The starting design was a helical minibinder of 93 residues that lay with its first two helices against an archaeal MoaD family protein.

Target sequence: MVKVKFLLFATLRETYNTKEIEVECDGTLKDAVVKASEKLGKEFYNEIFEDGSYRKDRIILINGRHIQFVTTQELKDGDTIAVFPPIAGG

Starting binder: SARIERLFRLLFKAILEFEDDPRNAGFVSKAMSFMQTLHKYANALEAGEVSEALFNFKKKRKEFTKTVKKHKKKSPENARLLSEILNALKELQ

Structure prediction before any mutation:
Amino acid sequence: MVKVKFLLFATLRETYNTKEIEVECDGTLKDAVVKASEKLGKEFYNEIFEDGSYRKDRIILINGRHIQFVTTQELKDGDTIAVFPPIAGG
Amino acid sequence: SARIERLFRLLFKAILEFEDDPRNAGFVSKAMSFMQTLHKYANALEAGEVSEALFNFKKKRKEFTKTVKKHKKKSPENARLLSEILNALKELQ
């Protein structure tokens, strides 16, 4: 099990009433999001995933790297996952 | 792609470092907005749908460059990171 931290930005802080949470997970992004959803509510899962794949319309950064540039999604102890709300246009 | 990734990292670092000081609130808001513009551009490049996205990106990049330069004058203590952002913006020209 690894400890990771979700950082929430912009309107997500108001929606979930927190700037951050820490979770323990099996080292996969999916499990980390499931564990975060247990703390924040089931709707949080849908901020990250749609139909089993991460949502392309969201900015999700793992240790500051956008998820589309990460070659593996294996999490390490102390990693951060920053989540931004959906793109509202240009 | 490596230039876009570097700019994402620098913008995120700036948001984290600057967000707790209300004197930076305007800059942080504009940096988040530009990060979303950069994300849309990166997605368009990946999808091969480049021409309209490129025009909008060039426009927004010029506007954000002015924003960074203005904030750098107001915030000399943050000049190093703001200069790194300016360099990364220039490399995407």

All structures and changes in binding described here were predicted by computation, not measured.

On binder helix 1, Phe12 rested on the target's Phe9, Leu61, Gly64, Ala82 and Phe84, a largely hydrophobic patch formed mostly by strands. The binder's Ile15 and Leu16 also met target Phe9, while its Ile4 and Phe8 leaned on target Phe69. Binder Glu5 and Glu19 formed salt bridges with target Arg65 and Arg13, respectively. On helix 2, Met32 and Met35 covered target Phe84, and the binder's His39, Asn43 and Glu46 made polar contacts around target Lys56. Each candidate was made from the best design so far, called the parent, and compared with it.

## Candidate 1

The binder received p.Met32Arg in helix 2 and p.Lys60Glu in helix 3. Met32 had rested against target Phe84, while Lys60 had no lasting contact. The pair came out behind in the prediction. Arg32 still met that ring, and Glu60 made no regular contact. A charge beside a hydrophobic patch may have been costly, although the two substitutions were not separated.

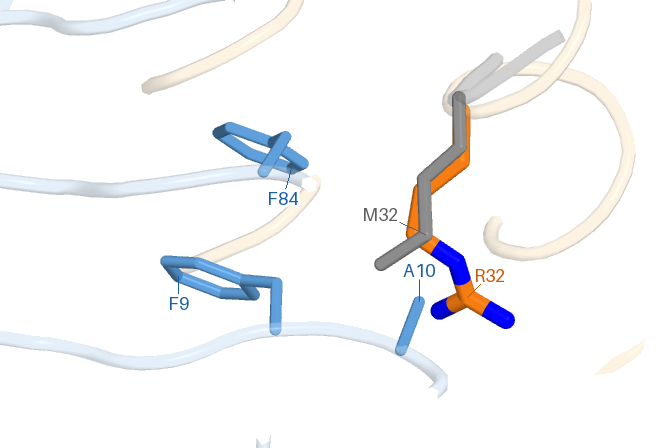
The site of p.Met32Arg, with the old side chain gray, the new one orange, and target Phe9, Ala10 and Phe84 blue. Only one of the repeated predictions is pictured each time, with dashes for its possible hydrogen bonds; some don't hold up in repeat predictions, and the text doesn't count them.

## Candidate 2

Next came p.Lys40Arg in helix 2 and p.Asn87Gln in helix 4. Lys40 had grazed the target's terminal Gly90, and Asn87 had no stable partner on the target. The prediction put this candidate about level with the parent, which was kept. Arg40 only brushed target Ile87 and Gln87 stayed uninvolved, consistent with a little-changed interface.

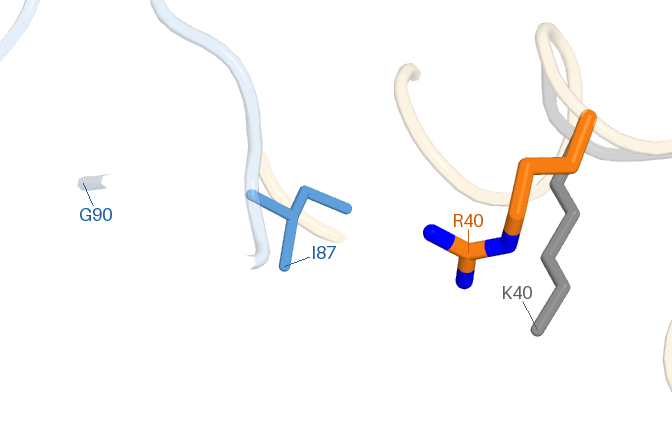
Binder p.Lys40Arg near target Ile87 and Gly90.

## Candidate 3

This candidate combined p.Glu5Met and p.His39Ala. Glu5 had paired with target Arg65 and touched Phe69. His39 had nestled against the target's Arg58, Ile59 and His66, hydrogen-bonding to His66 and the backbone of Lys56 and Arg58. It came out far behind in the prediction. Met5 lacked the salt bridge, Ala39 scarcely reached the target, and binder Met35 lost target Ile59. Emptying the well-connected site at position 39 was a plausible cause.

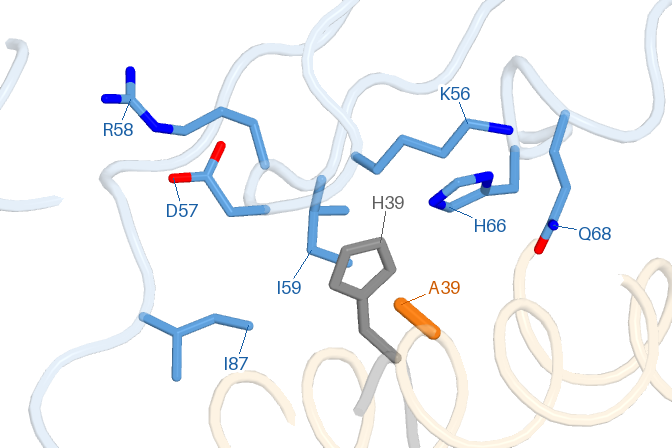
Binder p.His39Ala with target Lys56, Arg58, Ile59 and His66.

## Candidate 4

The single substitution p.His39Arg replaced the same histidine, which linked the target's Lys56–Ile59 loop and His66. Arginine came out ahead in the prediction and was carried forward. It kept the hydrogen bond to the backbone of target Lys56 and lay against Asp57 and Ile59. Its length, and its positive charge near an aspartate, may have suited the loop, though no salt bridge was seen.

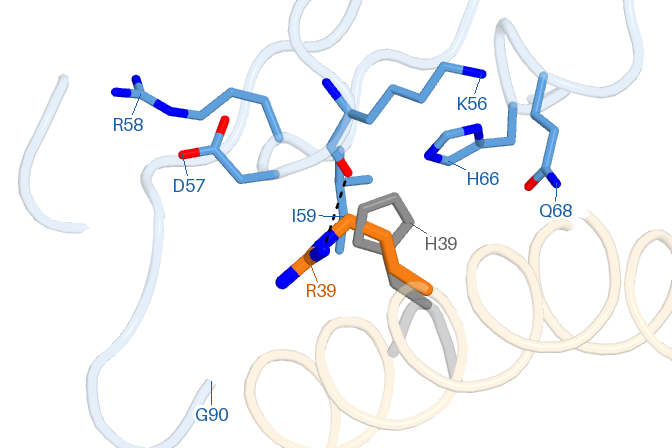
Binder p.His39Arg beside target Lys56, Asp57 and Ile59.

## Candidate 5

In helix 1, p.Glu5Tyr changed a residue that, in the new parent, simply leaned on target Phe69. This candidate fell far behind in the prediction. Tyr5 could not be placed reliably, so its contacts offered no explanation.

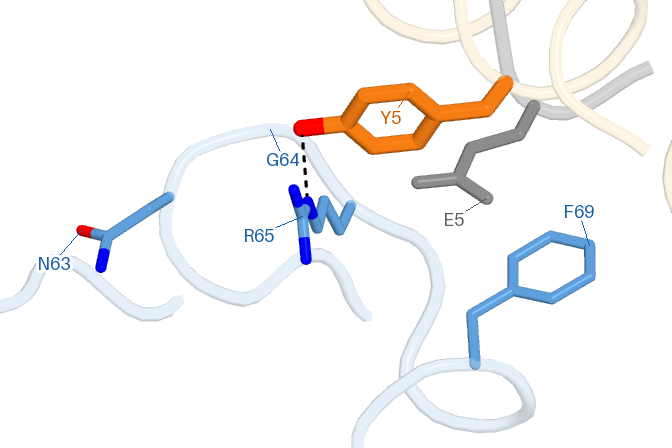
Binder p.Glu5Tyr near target Arg65 and Phe69.

## Candidate 6

Here p.Glu19Tyr accompanied p.Lys40His. Glu19 had formed the salt bridge with target Arg13, whereas Lys40 had no persistent contact. The prediction left the pair far behind. Tyr19 touched the target's Phe9 and Arg13 and hydrogen-bonded to its Ala10 backbone, binder Asp20 took over the salt bridge, and His40 stayed unengaged. However, binder Leu16 lost target Phe9, and the backbone of binder Ala42 lost its hydrogen bond to target Gln68. The new contacts may have come at the expense of the overall fit.

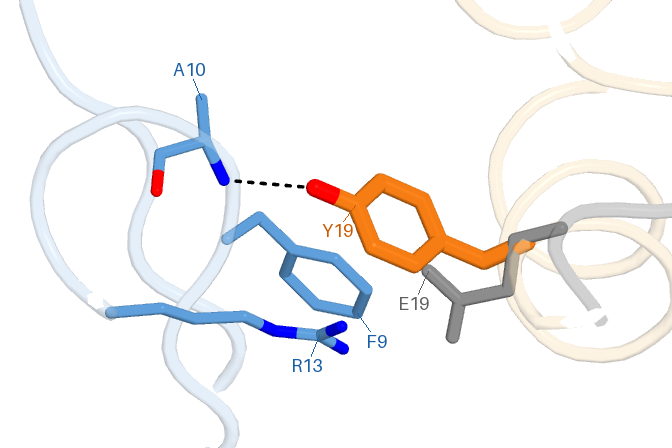
Binder p.Glu19Tyr with target Phe9, Ala10 and Arg13.

## Candidate 7

Two aromatic residues entered through p.Ser1Tyr and p.Arg9Trp. The N-terminal Ser1 had skimmed target Phe69, and Arg9 in helix 1 had lain against target Gly64 and Arg65. Together they came out far behind in the prediction. Tyr1 settled on target Phe69, but Trp9 kept only Gly64, and binder Ala42 again lost its bond to target Gln68. Added bulk may have shifted the binder.

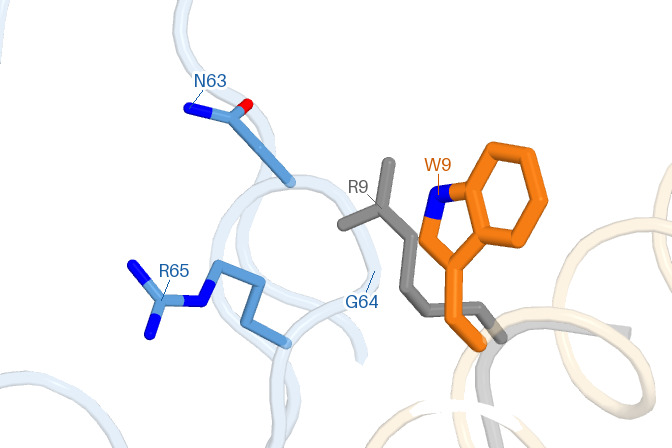
Binder p.Arg9Trp facing target Asn63, Gly64 and Arg65.

## Candidate 8

Both p.Arg39Lys and p.Glu46Arg lay in helix 2. Arg39 had engaged the target's Lys56, Asp57 and Ile59, and Glu46 had hydrogen-bonded to target Gln68. In the prediction, this candidate finished far behind. Lys39 retained the bond to the target's Lys56 backbone, but Arg46 found no stable partner, and binder Ala42 and Asn43 lost their hydrogen bonds. This end of the helix seemed to have loosened, through either substitution or both.

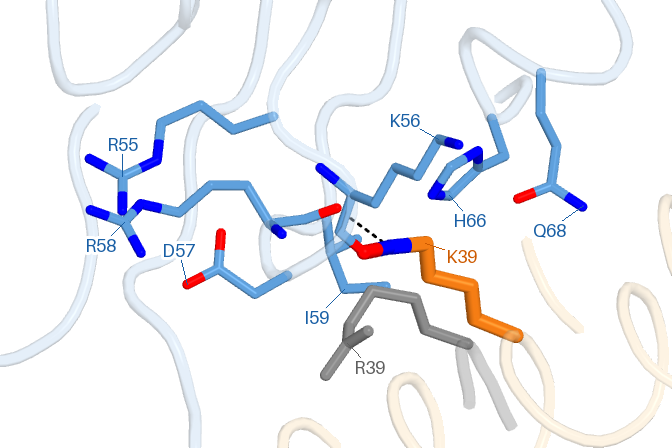
Binder p.Arg39Lys among target Lys56, Asp57, Ile59 and His66.

## Candidate 9

The substitutions were p.Met32Phe and p.Asn43Leu. Met32 had touched target Phe9 and Phe84, and Asn43 had bonded to the backbone of target Lys56. They came out far behind in the prediction. Phe32 left target Phe9 and spread over Ile59, Phe84, Pro85 and Ile87, while binder Met35 and Arg39 each lost some packing. Leu43, whose side chain cannot hydrogen-bond, rested on target Gln68. Crowding by the ring and the missing polar anchor were both plausible causes.

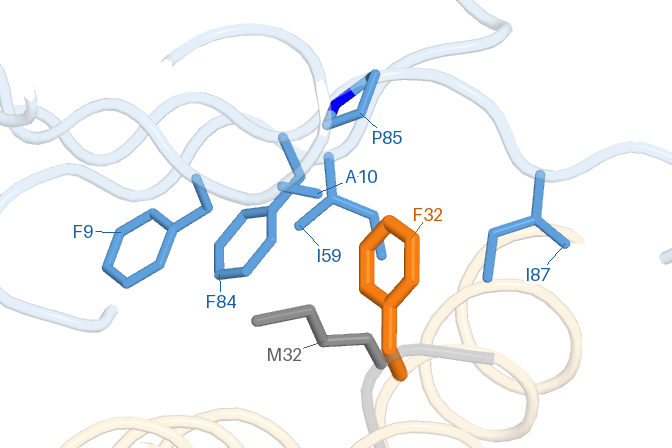
Binder p.Met32Phe with target Phe9, Ile59, Phe84, Pro85 and Ile87.

## Candidate 10

On its own, p.Phe12Trp enlarged the helix 1 ring seated on target Phe9, Leu61, Gly64, Ala82 and Phe84. Tryptophan came out behind in the prediction. It gained the target's Asn63 but lost both phenylalanines, suggesting that the smaller ring fitted this hydrophobic patch better.

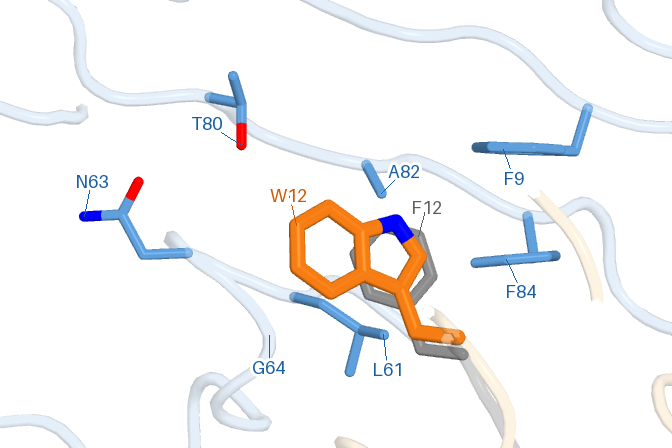
Binder p.Phe12Trp over target Phe9, Leu61, Asn63 and Phe84.

## Candidate 11

This candidate joined p.Glu5Met to p.Glu46Asp. Glu5 had leaned on target Phe69, and Glu46 had bonded to target Gln68. The result was roughly even in the prediction, and the parent stayed. Met5 and Asp46 each preserved the earlier contact, which probably explained the tolerance. It also pointed to p.His39Ala as the likelier problem in candidate 3.

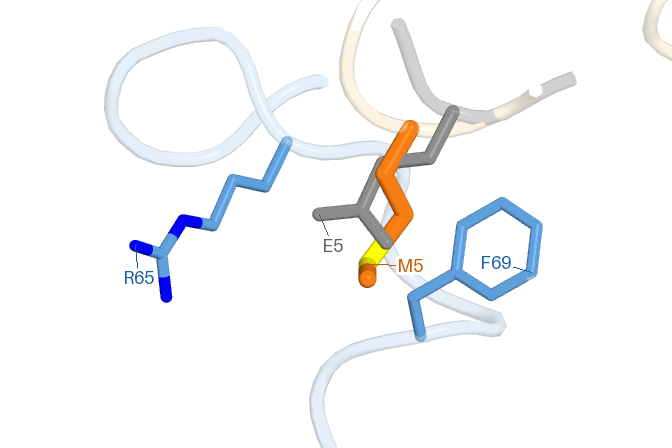
Binder p.Glu5Met beside target Arg65 and Phe69.

## Candidate 12

Now p.Arg39Lys was paired with p.Glu46Leu, replacing the arginine on the target's Lys56–Ile59 loop and the glutamate bonded to its Gln68. The prediction placed this combination far behind. Lys39 bonded to the target's Lys56 backbone and touched His66, Leu46 hardly reached target Gln68, and binder Ala42 and Asn43 lost their hydrogen bonds. The same loosening as in candidate 8 seemed likely, but lysine was never tested alone.

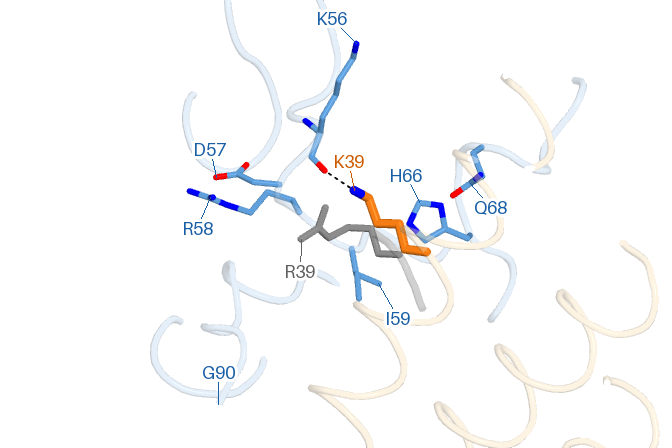
Binder p.Arg39Lys with target Lys56, His66 and Gln68.

## Candidate 13

Neighboring turns of helix 2 received p.Arg39Leu and p.Ala42Ser. Arg39 had contacted target Lys56, Asp57 and Ile59, and Ala42 had bonded through its backbone to target Gln68. The pair came out ahead in the prediction and became the parent. Leu39 fitted against the target's Asp57, Arg58, Ile59 and His66. Ser42 hydrogen-bonded to target Gln68, which binder Glu46 released, and binder Gln36 gained a bond to the target's Asp57 backbone. Snug packing at position 39 could apparently stand in for a hydrogen bond, at least alongside serine.

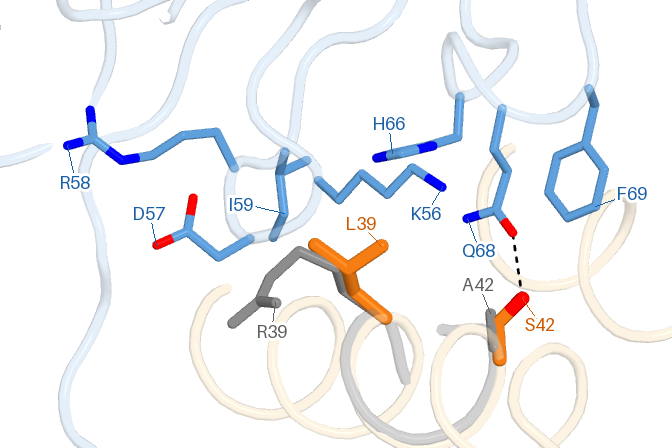
Binder p.Arg39Leu and p.Ala42Ser with target Asp57, Arg58, Ile59, His66 and Gln68.

## Candidate 14

The next pair was p.Ile15Trp and p.Lys60Ser. Ile15 in helix 1 had touched target Phe9 and Phe84, while Lys60 had brushed target Gly89. This candidate landed far behind in the prediction. Trp15 met the same rings, and Ser60 had no lasting contact. Binder Gln36 lost its bond to target Asp57, and binder Arg9 came near the likewise positive target Arg65. The large ring may have nudged the helices out of position.

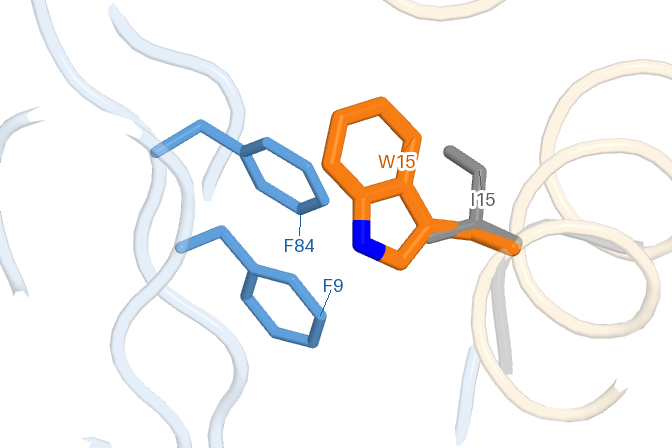
Binder p.Ile15Trp against target Phe9 and Phe84.

## Candidate 15

Here p.Leu16Met came with p.Asn43Asp. Leu16 had rested on target Phe9, and Asn43 had bonded to the target's Lys56 backbone. In the prediction they came out far behind. Met16 reached target Leu7 as well as Phe9, but Asp43 merely grazed target Gln68, and binder Met32, Met35 and Leu39 each lost some packing. Unlike asparagine, a charged aspartate side chain cannot donate a hydrogen bond to a backbone carbonyl, a possible cause shared with leucine in candidate 9.

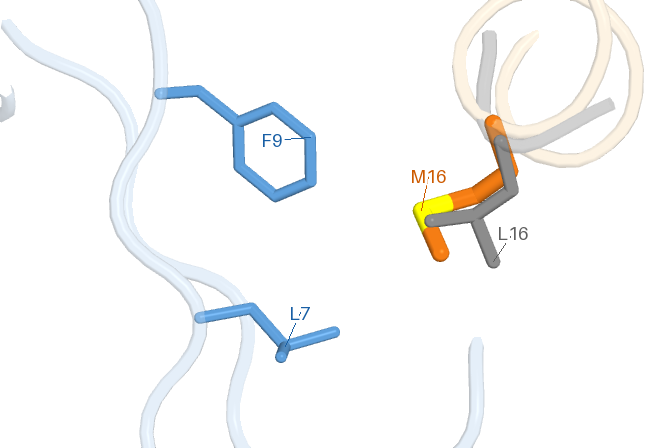
Binder p.Leu16Met next to target Leu7 and Phe9.

## Candidate 16

This candidate carried p.Lys40Arg with p.Ala88Leu in helix 4. Lys40 had skimmed target Gly90, and binder Ala88 had no regular target contact. It came out ahead in the prediction, and both substitutions were kept. Arg40 lay against target Gly90 and bonded to its backbone, binder Gln36 gained a bond to the backbone of target Ile87, and Leu88 stayed off the interface. A firmer predicted hold on the target's tail was a plausible reason. Yet arginine had brought no gain in candidate 2, so the changed parent or Leu88 may have mattered.

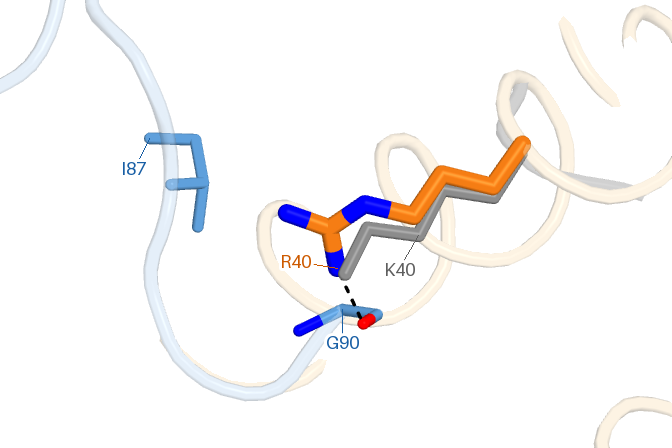
Binder p.Lys40Arg beside target Ile87 and Gly90.

## Candidate 17

The substitutions p.Arg40Lys and p.Ser42Ala restored two starting residues. Arg40 had held target Gly90, and Ser42 had bonded to target Gln68. The prediction put this candidate behind. Lys40 only brushed target Gly89 and Gly90, Ala42 scarcely met target Gln68, and binder Met35 lost target Leu61. The missing hydrogen bonds probably contributed, in unknown shares.

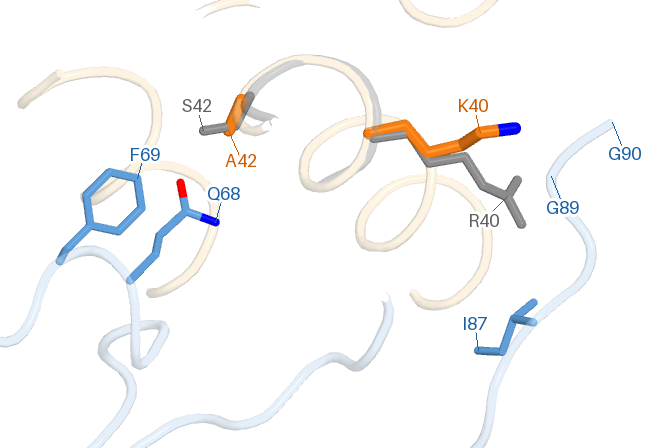
Binder p.Arg40Lys and p.Ser42Ala with target Gln68, Gly89 and Gly90.

## What the predictions favored

Candidate 16 was the best overall and came out far ahead of the starting design in the prediction, with a confidently modelled interface. It carried p.His39Leu, p.Lys40Arg, p.Ala42Ser and p.Ala88Leu.

Final binder: SARIERLFRLLFKAILEFEDDPRNAGFVSKAMSFMQTLLRYSNALEAGEVSEALFNFKKKRKEFTKTVKKHKKKSPENARLLSEILNLLKELQ

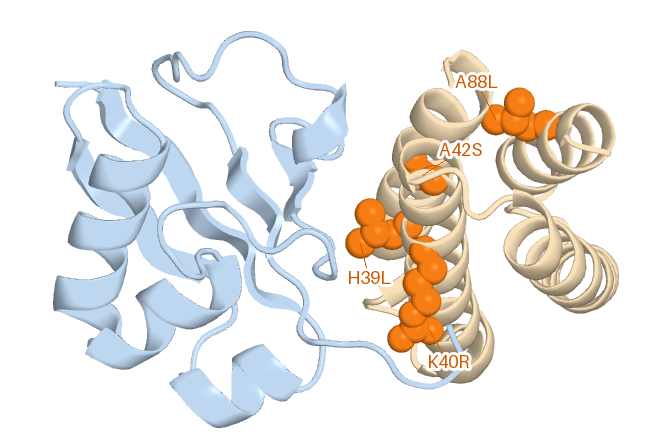
The final complex, with the target pale blue, the binder pale orange and side chains that differ from the start as orange spheres.

The predictions favored a closely fitted hydrophobic center: phenylalanine at binder position 12, with aliphatic side chains or methionine at 15, 16, 32 and 35, covering the target's Phe9, Ile59, Leu61 and Phe84. At the edges, binder Ile4 and Phe8 stayed on target Phe69, position 5 accepted glutamate or methionine, and binder Glu19 paired with target Arg13.

Along helix 2, they favored a side chain at 39 that filled the space by the target's loop, either arginine or, together with Ser42, leucine. Around it, the best design used hydrogen-bond donors: Gln36, Arg40 and Asn43 for the backbone of the target's loop and tail, and Ser42 for target Gln68.

They disfavored tryptophan at binder position 12 and tyrosine at 5. Evidence from paired substitutions also argued against new aromatic rings at 1, 9, 15, 19 or 32, arginine at 32, alanine or lysine at 39, and removal of the donor at 43. Bulkier residues often gained contacts while others were lost, so the whole interface was a better guide to predicted binding than the substituted residue alone.